Eighteen substitutions in a minibinder against a GIY-YIG domain

The target is a GIY-YIG domain-containing protein from Bacillota.

Target sequence: MKQEGHSPKGTPFYCCQEFIYRKGRISMNYTYILTCADGTFYCGWTNDLDKRLKVHNQGKGAKYTKPRRPVVLSYYEAFETKQEAMSREYAIKHMSRAEKEHLIKKTGFQRTS

Starting binder sequence: EKEQLRILAINIRYANFGTPEFVKSLFRRMAEILGMKDVDKDMKEVDEKMKKSEEERNKFFEKKADEYEKKIDALQ

Predicted structure:
């Protein structure tokens, strides 16, 4: 599915050590992977993960995810700038399915059904 | 790891979109990782709430996610 990223730079941050959840006091930018009902992946970015997941499941998120609902959040990385999150989104979109599965298995949440 | 738990809590907060089986799988996974003891009670509560209005279900899942997030924050 389509997402447009124009930043070629952006080294991924360590998502498991540096950005441990804090009670929403810092505005962050997120790159995320959803697992759709048909088992396919969707990658995007947002500044509000909770809101974005809700929007996708309401059918207002993207053309790709609308017919493939419900979707679940399987993976995210947090960045200080939107440019970093957009750059990472581009990189993840160009990964193979096996590479995305590796990210999810290592630090994410695998959908069990 | 705490990131897996936070992802799971986010999914629980918006679980209203899923089937009862899917929703219960999220709660079982959370209970398993956190070592919780009231799993059967939670499963029965999920079954009952899934029969309620959309607004009531949303409130239930938001409350449960808040409770889990507090437990996750305490894990330091």

The verdicts on binding below rest on how predicted structures of the two proteins together rate at their interface; structures and outcomes alike are computed, not measured.

1. In this binder, I10M is predicted to reduce binding. I10 lies on the binder's first helix, where its side chain rests against the target's L73, a strand residue. With methionine there, the model no longer settles on a trustworthy placement of the binder, so no new contacts can be read. Methionine is also hydrophobic but longer and more flexible, so a poorer fit against L73 is a likely reason. The starting design remains the best design so far.

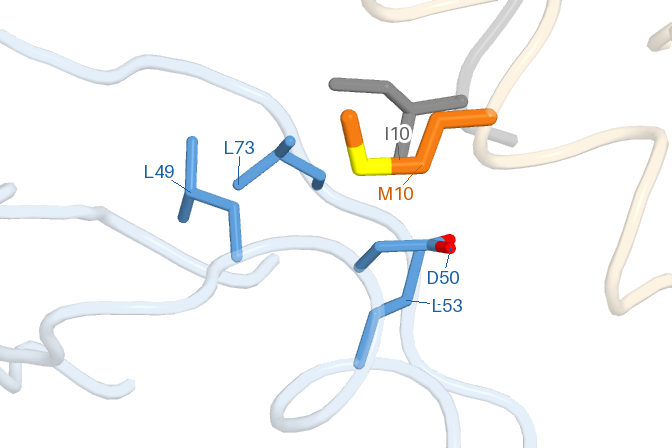
Close-up of I10M, with the old side chain in gray, the new one in orange and the target's L49, D50, L53 and L73 in blue. Each close-up shows one of several predicted models, with close polar atoms joined by dashes; the discussion ignores those that don't recur across predictions.

2. By the predictions, I10Y appears to compromise binding severely. The position is the same, facing the target's L73 from the first helix, but the isoleucine gives way to a much larger aromatic ring that carries a hydroxyl. The predicted complex loses its definition, and no contact for Y10 can be trusted. The ring is probably too bulky for the space that isoleucine fills. The substitution is dropped.

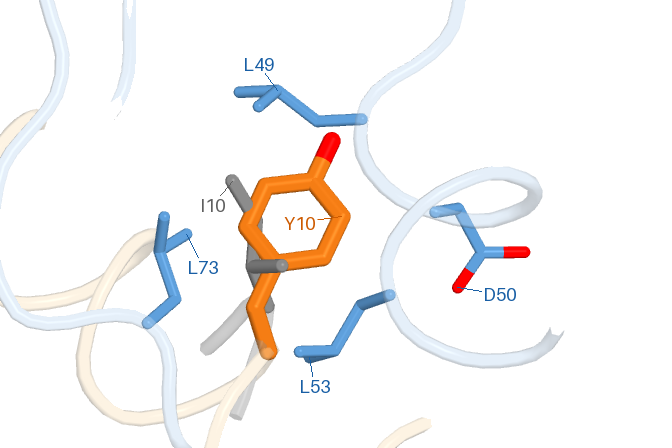
Close-up of I10Y, with the target's L49, D50, L53 and L73.

3. Consider I10L. Relative to the best design so far, the predicted affinity of this mutant for the target is lowered. Leucine has the same size and greasiness as isoleucine, yet the contact with the target's L73 is no longer predicted with confidence. Since hydrophobicity and size are both kept, the side chain's shape may be what counts here. The starting design still stands.

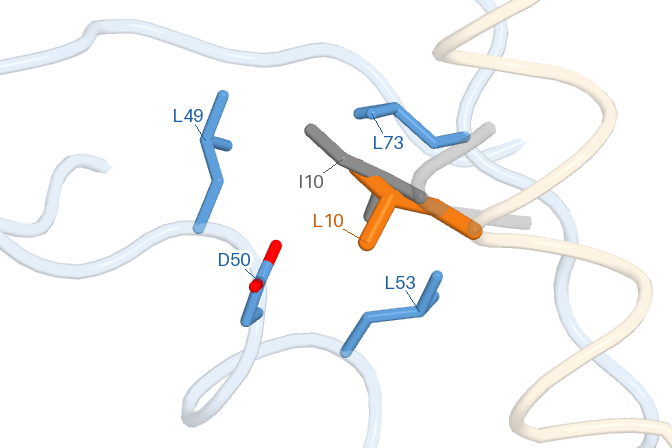
Close-up of I10L, with the target's L49, D50, L53 and L73.

4. Predicted binding strength for the F17L mutant seems lower than for the best design so far. F17 sits further along the first helix, with its ring against the target's N57, a helix residue. Leucine stays hydrophobic but is smaller and has no ring, and the model cannot place this mutant reliably. Lost aromatic surface over N57 is a plausible cause. F17 is kept.

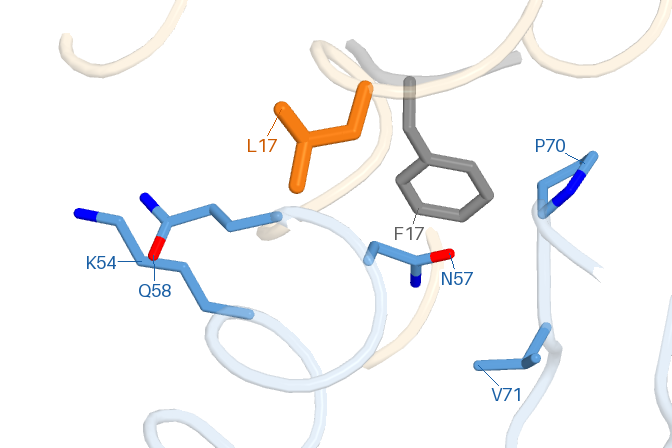
Close-up of F17L, with the target's K54, N57, Q58, P70 and V71.

5. In this binder, E1H is predicted not to alter binding. Residue 1 is in the loop ahead of the first helix, and neither the original glutamate nor the new histidine keeps a lasting contact with the target. Swapping an acidic side chain for a ring that is at most partly charged therefore has little to act on. The mutant is no improvement, so E1 stays.

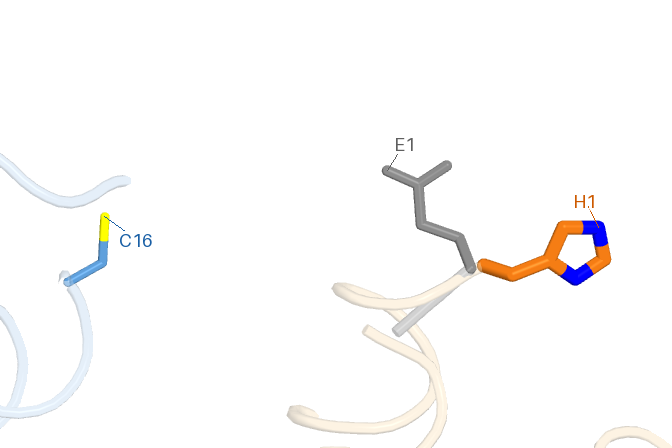
Close-up of E1H, with the target's C16.

6. By the predictions, L26M appears to be neutral. L26 is on the binder's second helix and leans on the ring of the target's F109. Methionine touches F109 only lightly, while elsewhere the binder's E3 picks up a hydrogen bond to the target's Y76. One change may offset the other, though the contacts cannot prove it. The starting design is retained.

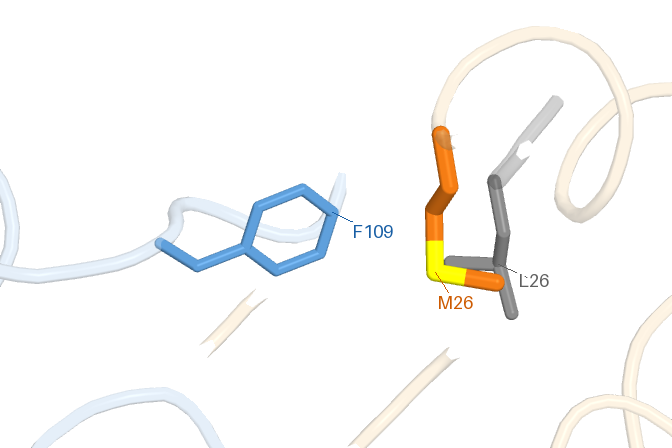
Close-up of L26M, with the target's F109.

7. Consider N11Q. Relative to the best design so far, the predicted affinity of this mutant for the target is sharply lowered. On the first helix, N11 lies against the target's V72 and L73, and its side chain hydrogen-bonds to the backbone of L73. Glutamine carries the same amide group on a longer chain, but the model gives no dependable placement for it. The extra length probably spoils the fit. N11 is kept.

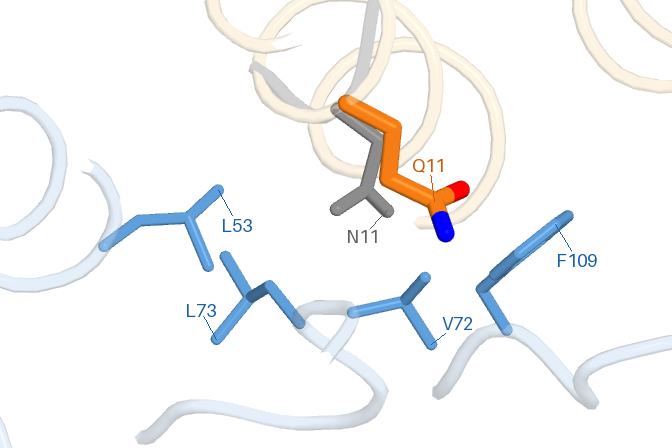
Close-up of N11Q, with the mutant laid onto the earlier design's pose and the target's L53, V72, L73 and F109 shown.

8. Predicted binding strength for the A15N mutant seems lower than for the best design so far. A15 is on the first helix and has no lasting contact with the target. Asparagine is larger and polar, and with it the predicted complex becomes uncertain. There was no contact here to lose, so the contacts do not explain the drop. Alanine stays.

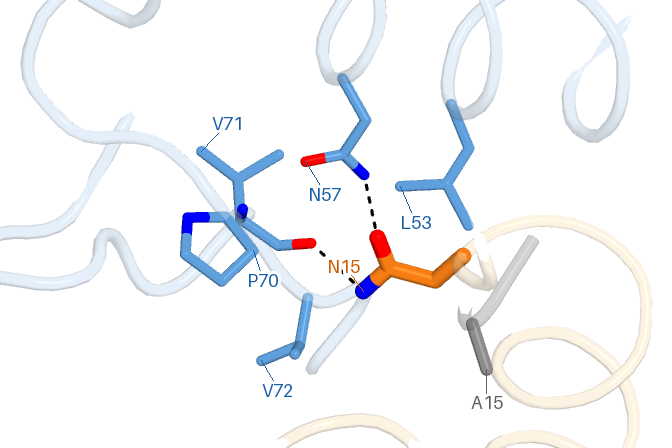
Close-up of A15N, with the target's L53, N57, P70, V71 and V72.

9. In this binder, R13S is predicted to reduce binding. R13, on the first helix, makes only glancing contact with the target's D50 in this design. Serine is short and uncharged, and the mutant's placement on the target is no longer reliable. Losing a positive charge near an acidic residue is a reasonable explanation, though the original contact was slight. The substitution is not carried forward.

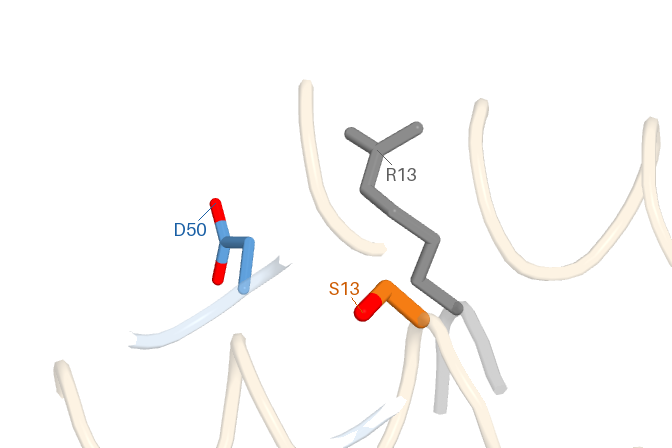
Close-up of R13S, with the target's D50.

10. By the predictions, F22T appears to compromise binding. F22 is on the second helix, its ring set against the target's V72. Threonine is much smaller and partly polar, and the model cannot say with confidence where the mutant sits. The likely loss is the broad hydrophobic surface that phenylalanine offers to V72. F22 remains in the best design so far.

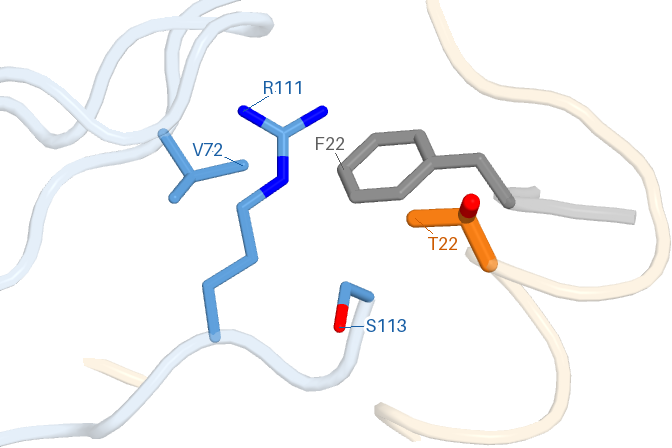
Close-up of F22T, with the target's V72, R111 and S113.

11. Consider N11A. Relative to the best design so far, the predicted affinity of this mutant for the target is sharply lowered. N11's side chain hydrogen-bonds to the backbone of the target's L73 and also touches V72. Alanine cannot make a side-chain hydrogen bond, and the predicted interface loses its certainty. The missing amide is a likely reason. Asparagine is kept.

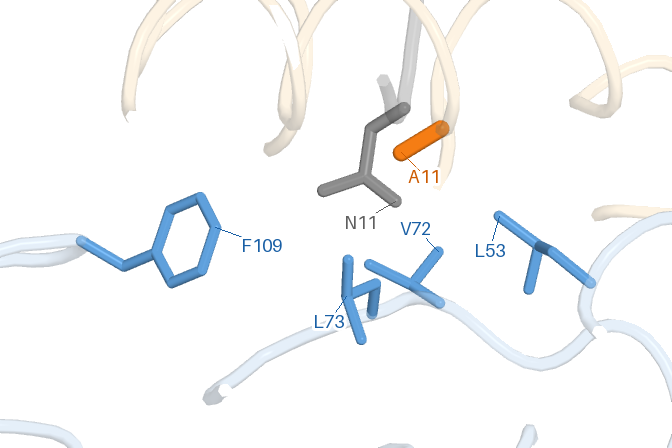
Close-up of N11A, with the target's L53, V72, L73 and F109.

12. Predicted binding strength for the F22A mutant seems far lower than for the best design so far. The ring of F22 again covers the target's V72 from the second helix. Alanine is still nonpolar but leaves only a methyl group, and no reliable arrangement of the two proteins emerges. The loss of size is probably what hurts. The best design so far is still the starting one.

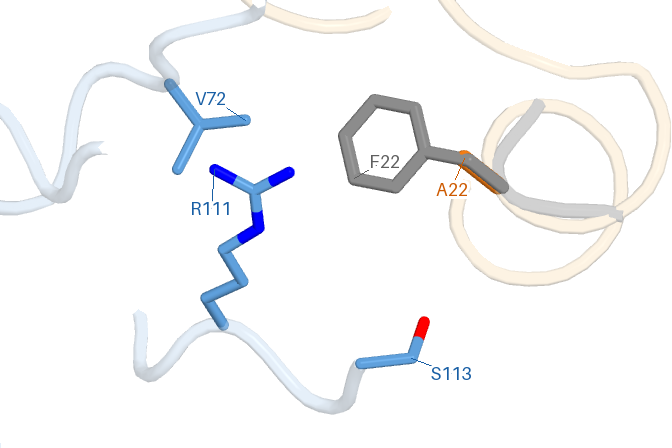
Close-up of F22A, with the mutant laid onto the earlier design's pose and the target's V72, R111 and S113 shown.

13. In this binder, S25E is predicted to boost binding. S25, on the second helix, only grazes the target's T112, a loop residue. Glutamate rests against T112 and hydrogen-bonds to it, while the binder's Y14 gives up its contact with the target's L53. The longer, polar side chain probably makes better use of T112 than serine could. S25E is carried forward, and this mutant becomes the best design so far.

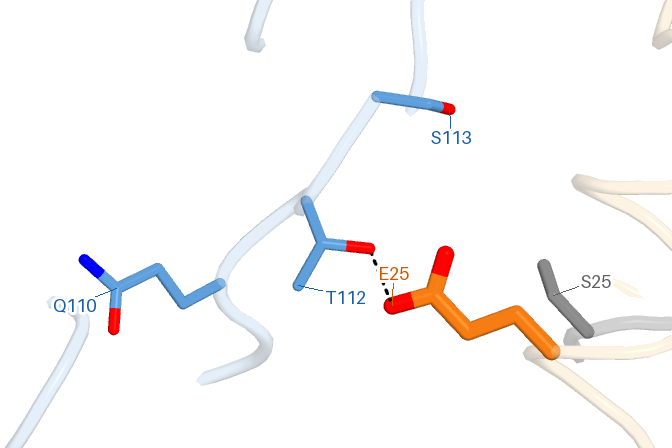
Close-up of S25E, with the target's Q110, T112 and S113.

14. By the predictions, E3R appears to boost binding strongly. E3 is near the start of the first helix and has only slight contact with the target's Y76 and T107. The arginine lies against Y76, and its side chain hydrogen-bonds to Y75, to T107 and to the backbone of Y76. Arginine is long and can form several hydrogen bonds at once, which likely accounts for the gain. E3R joins S25E in the new best design so far.

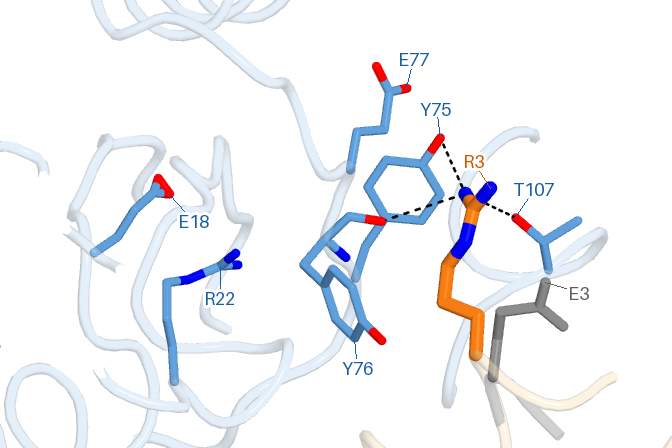
Close-up of E3R, with the target's E18, R22, Y75, Y76, E77 and T107.

15. Consider R13N. Relative to the best design so far, the predicted affinity of this mutant for the target is sharply lowered. In the current design, R13 forms a full salt bridge with the target's D50. Asparagine keeps a hydrogen bond to D50, and the binder's Y14 gains hydrogen bonds to the same residue, but R3 loses its bond to Y75 and Q4 loses its contact with T107 and G108. The new polar contacts apparently do not make up for the lost charge pairing. R13 stays.

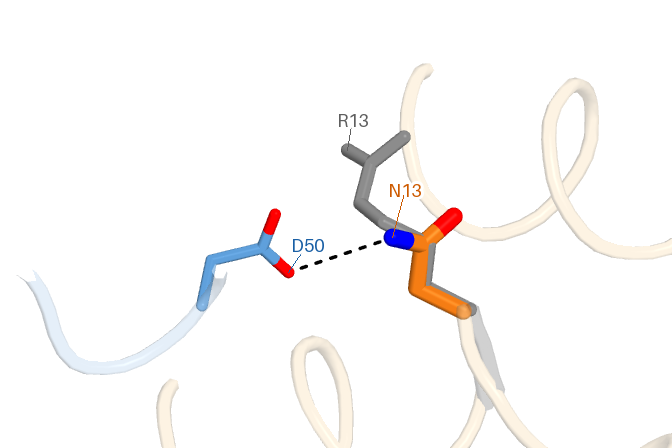
Close-up of R13N, with the old binder laid onto the new pose and the target's D50 shown.

16. Predicted binding strength for the Y14F mutant seems higher than for the best design so far. Y14, on the first helix, lies against the target's D50 and K54. Phenylalanine keeps both contacts and adds one with L53. It has the same ring without the hydroxyl, and that less polar surface probably suits L53 better. Y14F is carried forward alongside E3R and S25E.

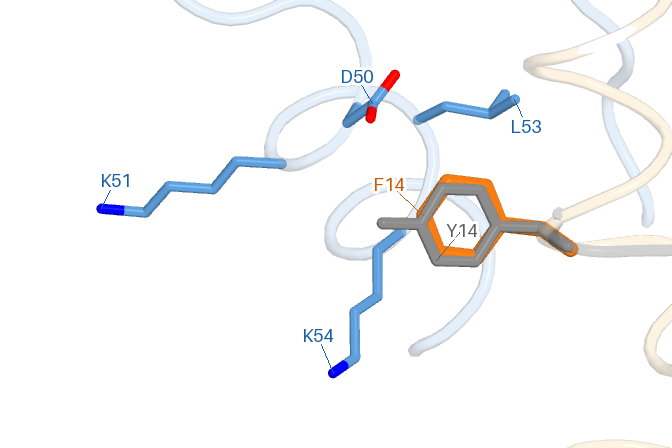
Close-up of Y14F, with the target's D50, K51, L53 and K54.

17. In this binder, I7L is predicted to reduce binding severely. I7 is on the first helix and touches the target's L73, S74, Y75, Y76, G108 and F109. Leucine keeps all of these except F109, but R3 loses its hydrogen bond to Y75, and Q4 no longer reaches T107 and G108. The two side chains differ only in shape, so a slightly different fit may disturb the neighbors. I7 is retained.

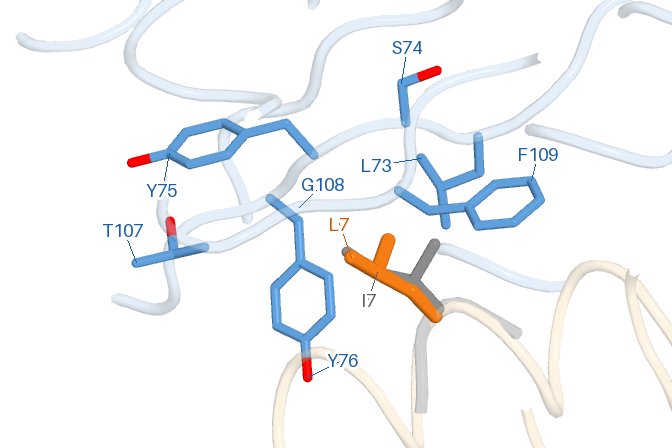
Close-up of I7L, with the target's L73, S74, Y75, Y76, T107, G108 and F109.

18. By the predictions, I7H appears to compromise binding severely. The same isoleucine, with its wide set of contacts from the target's L73 to F109, is replaced by a polar ring. The model then offers no placement that can be relied on. Histidine is a poor stand-in for a hydrophobic side chain among residues such as L73 and F109, which probably explains the result. The substitution is not kept.

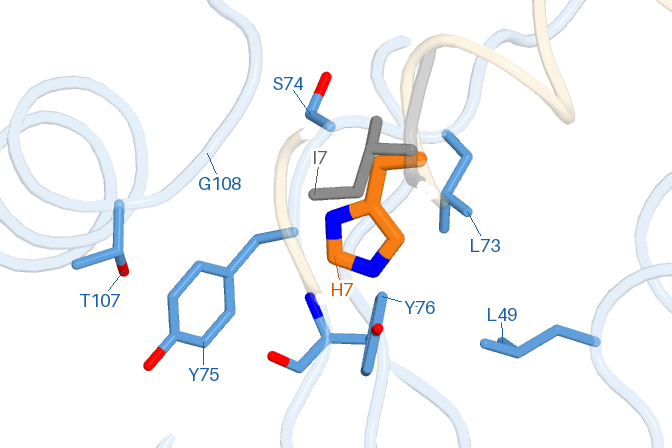
Close-up of I7H, with the mutant laid onto the earlier design's pose and the target's L49, L73, S74, Y75, Y76, T107 and G108 shown.

The overall best design is therefore the Y14F mutant, which carries E3R/Y14F/S25E. Its predicted binding is far stronger than that of the starting design.

Final binder sequence: EKRQLRILAINIRFANFGTPEFVKELFRRMAEILGMKDVDKDMKEVDEKMKKSEEERNKFFEKKADEYEKKIDALQ

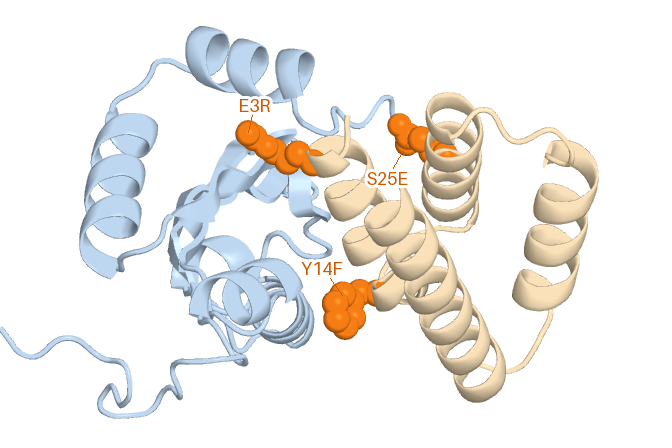
The whole final complex, with the target in pale blue, the binder in pale orange and the side chains that differ from the start as orange spheres.

What does this target want from a binder? The predictions favor a first helix that runs along the target's strand residues L73 to Y76 and its helix residues D50 to N57, with a second helix covering V72 and the loop from F109 to S113.

Positions 7 and 10 favor isoleucine. Leucine fails at both, as do histidine at 7 and methionine and tyrosine at 10, so being hydrophobic is not enough. Position 11 favors asparagine, whose side chain reaches the backbone of the target's L73; both a longer amide and a plain methyl group do badly. Position 22 favors a large aromatic side chain over V72, since threonine and alanine both lose out. Position 17 seems to favor an aromatic too, though only leucine was tried against it.

Charge and polarity matter at the edges. Position 13 favors arginine facing the target's acidic D50, and neither serine nor asparagine replaces it. Position 3 favors arginine, which can hydrogen-bond around Y75, Y76 and T107, and position 25 favors glutamate beside T112. Position 14 favors phenylalanine over tyrosine next to L53. Each of these three gains was seen in a single substitution, so other side chains might do as well or better.

Some positions are forgiving: E1H and L26M change little. A15 is not, at least toward asparagine, for reasons the contacts leave open. The things to avoid are trimming the aromatics, reshaping the isoleucines and removing the positive charge opposite D50. The final design also has its own E69 close to D50; two like charges there could be a weakness, but no substitution has tested it.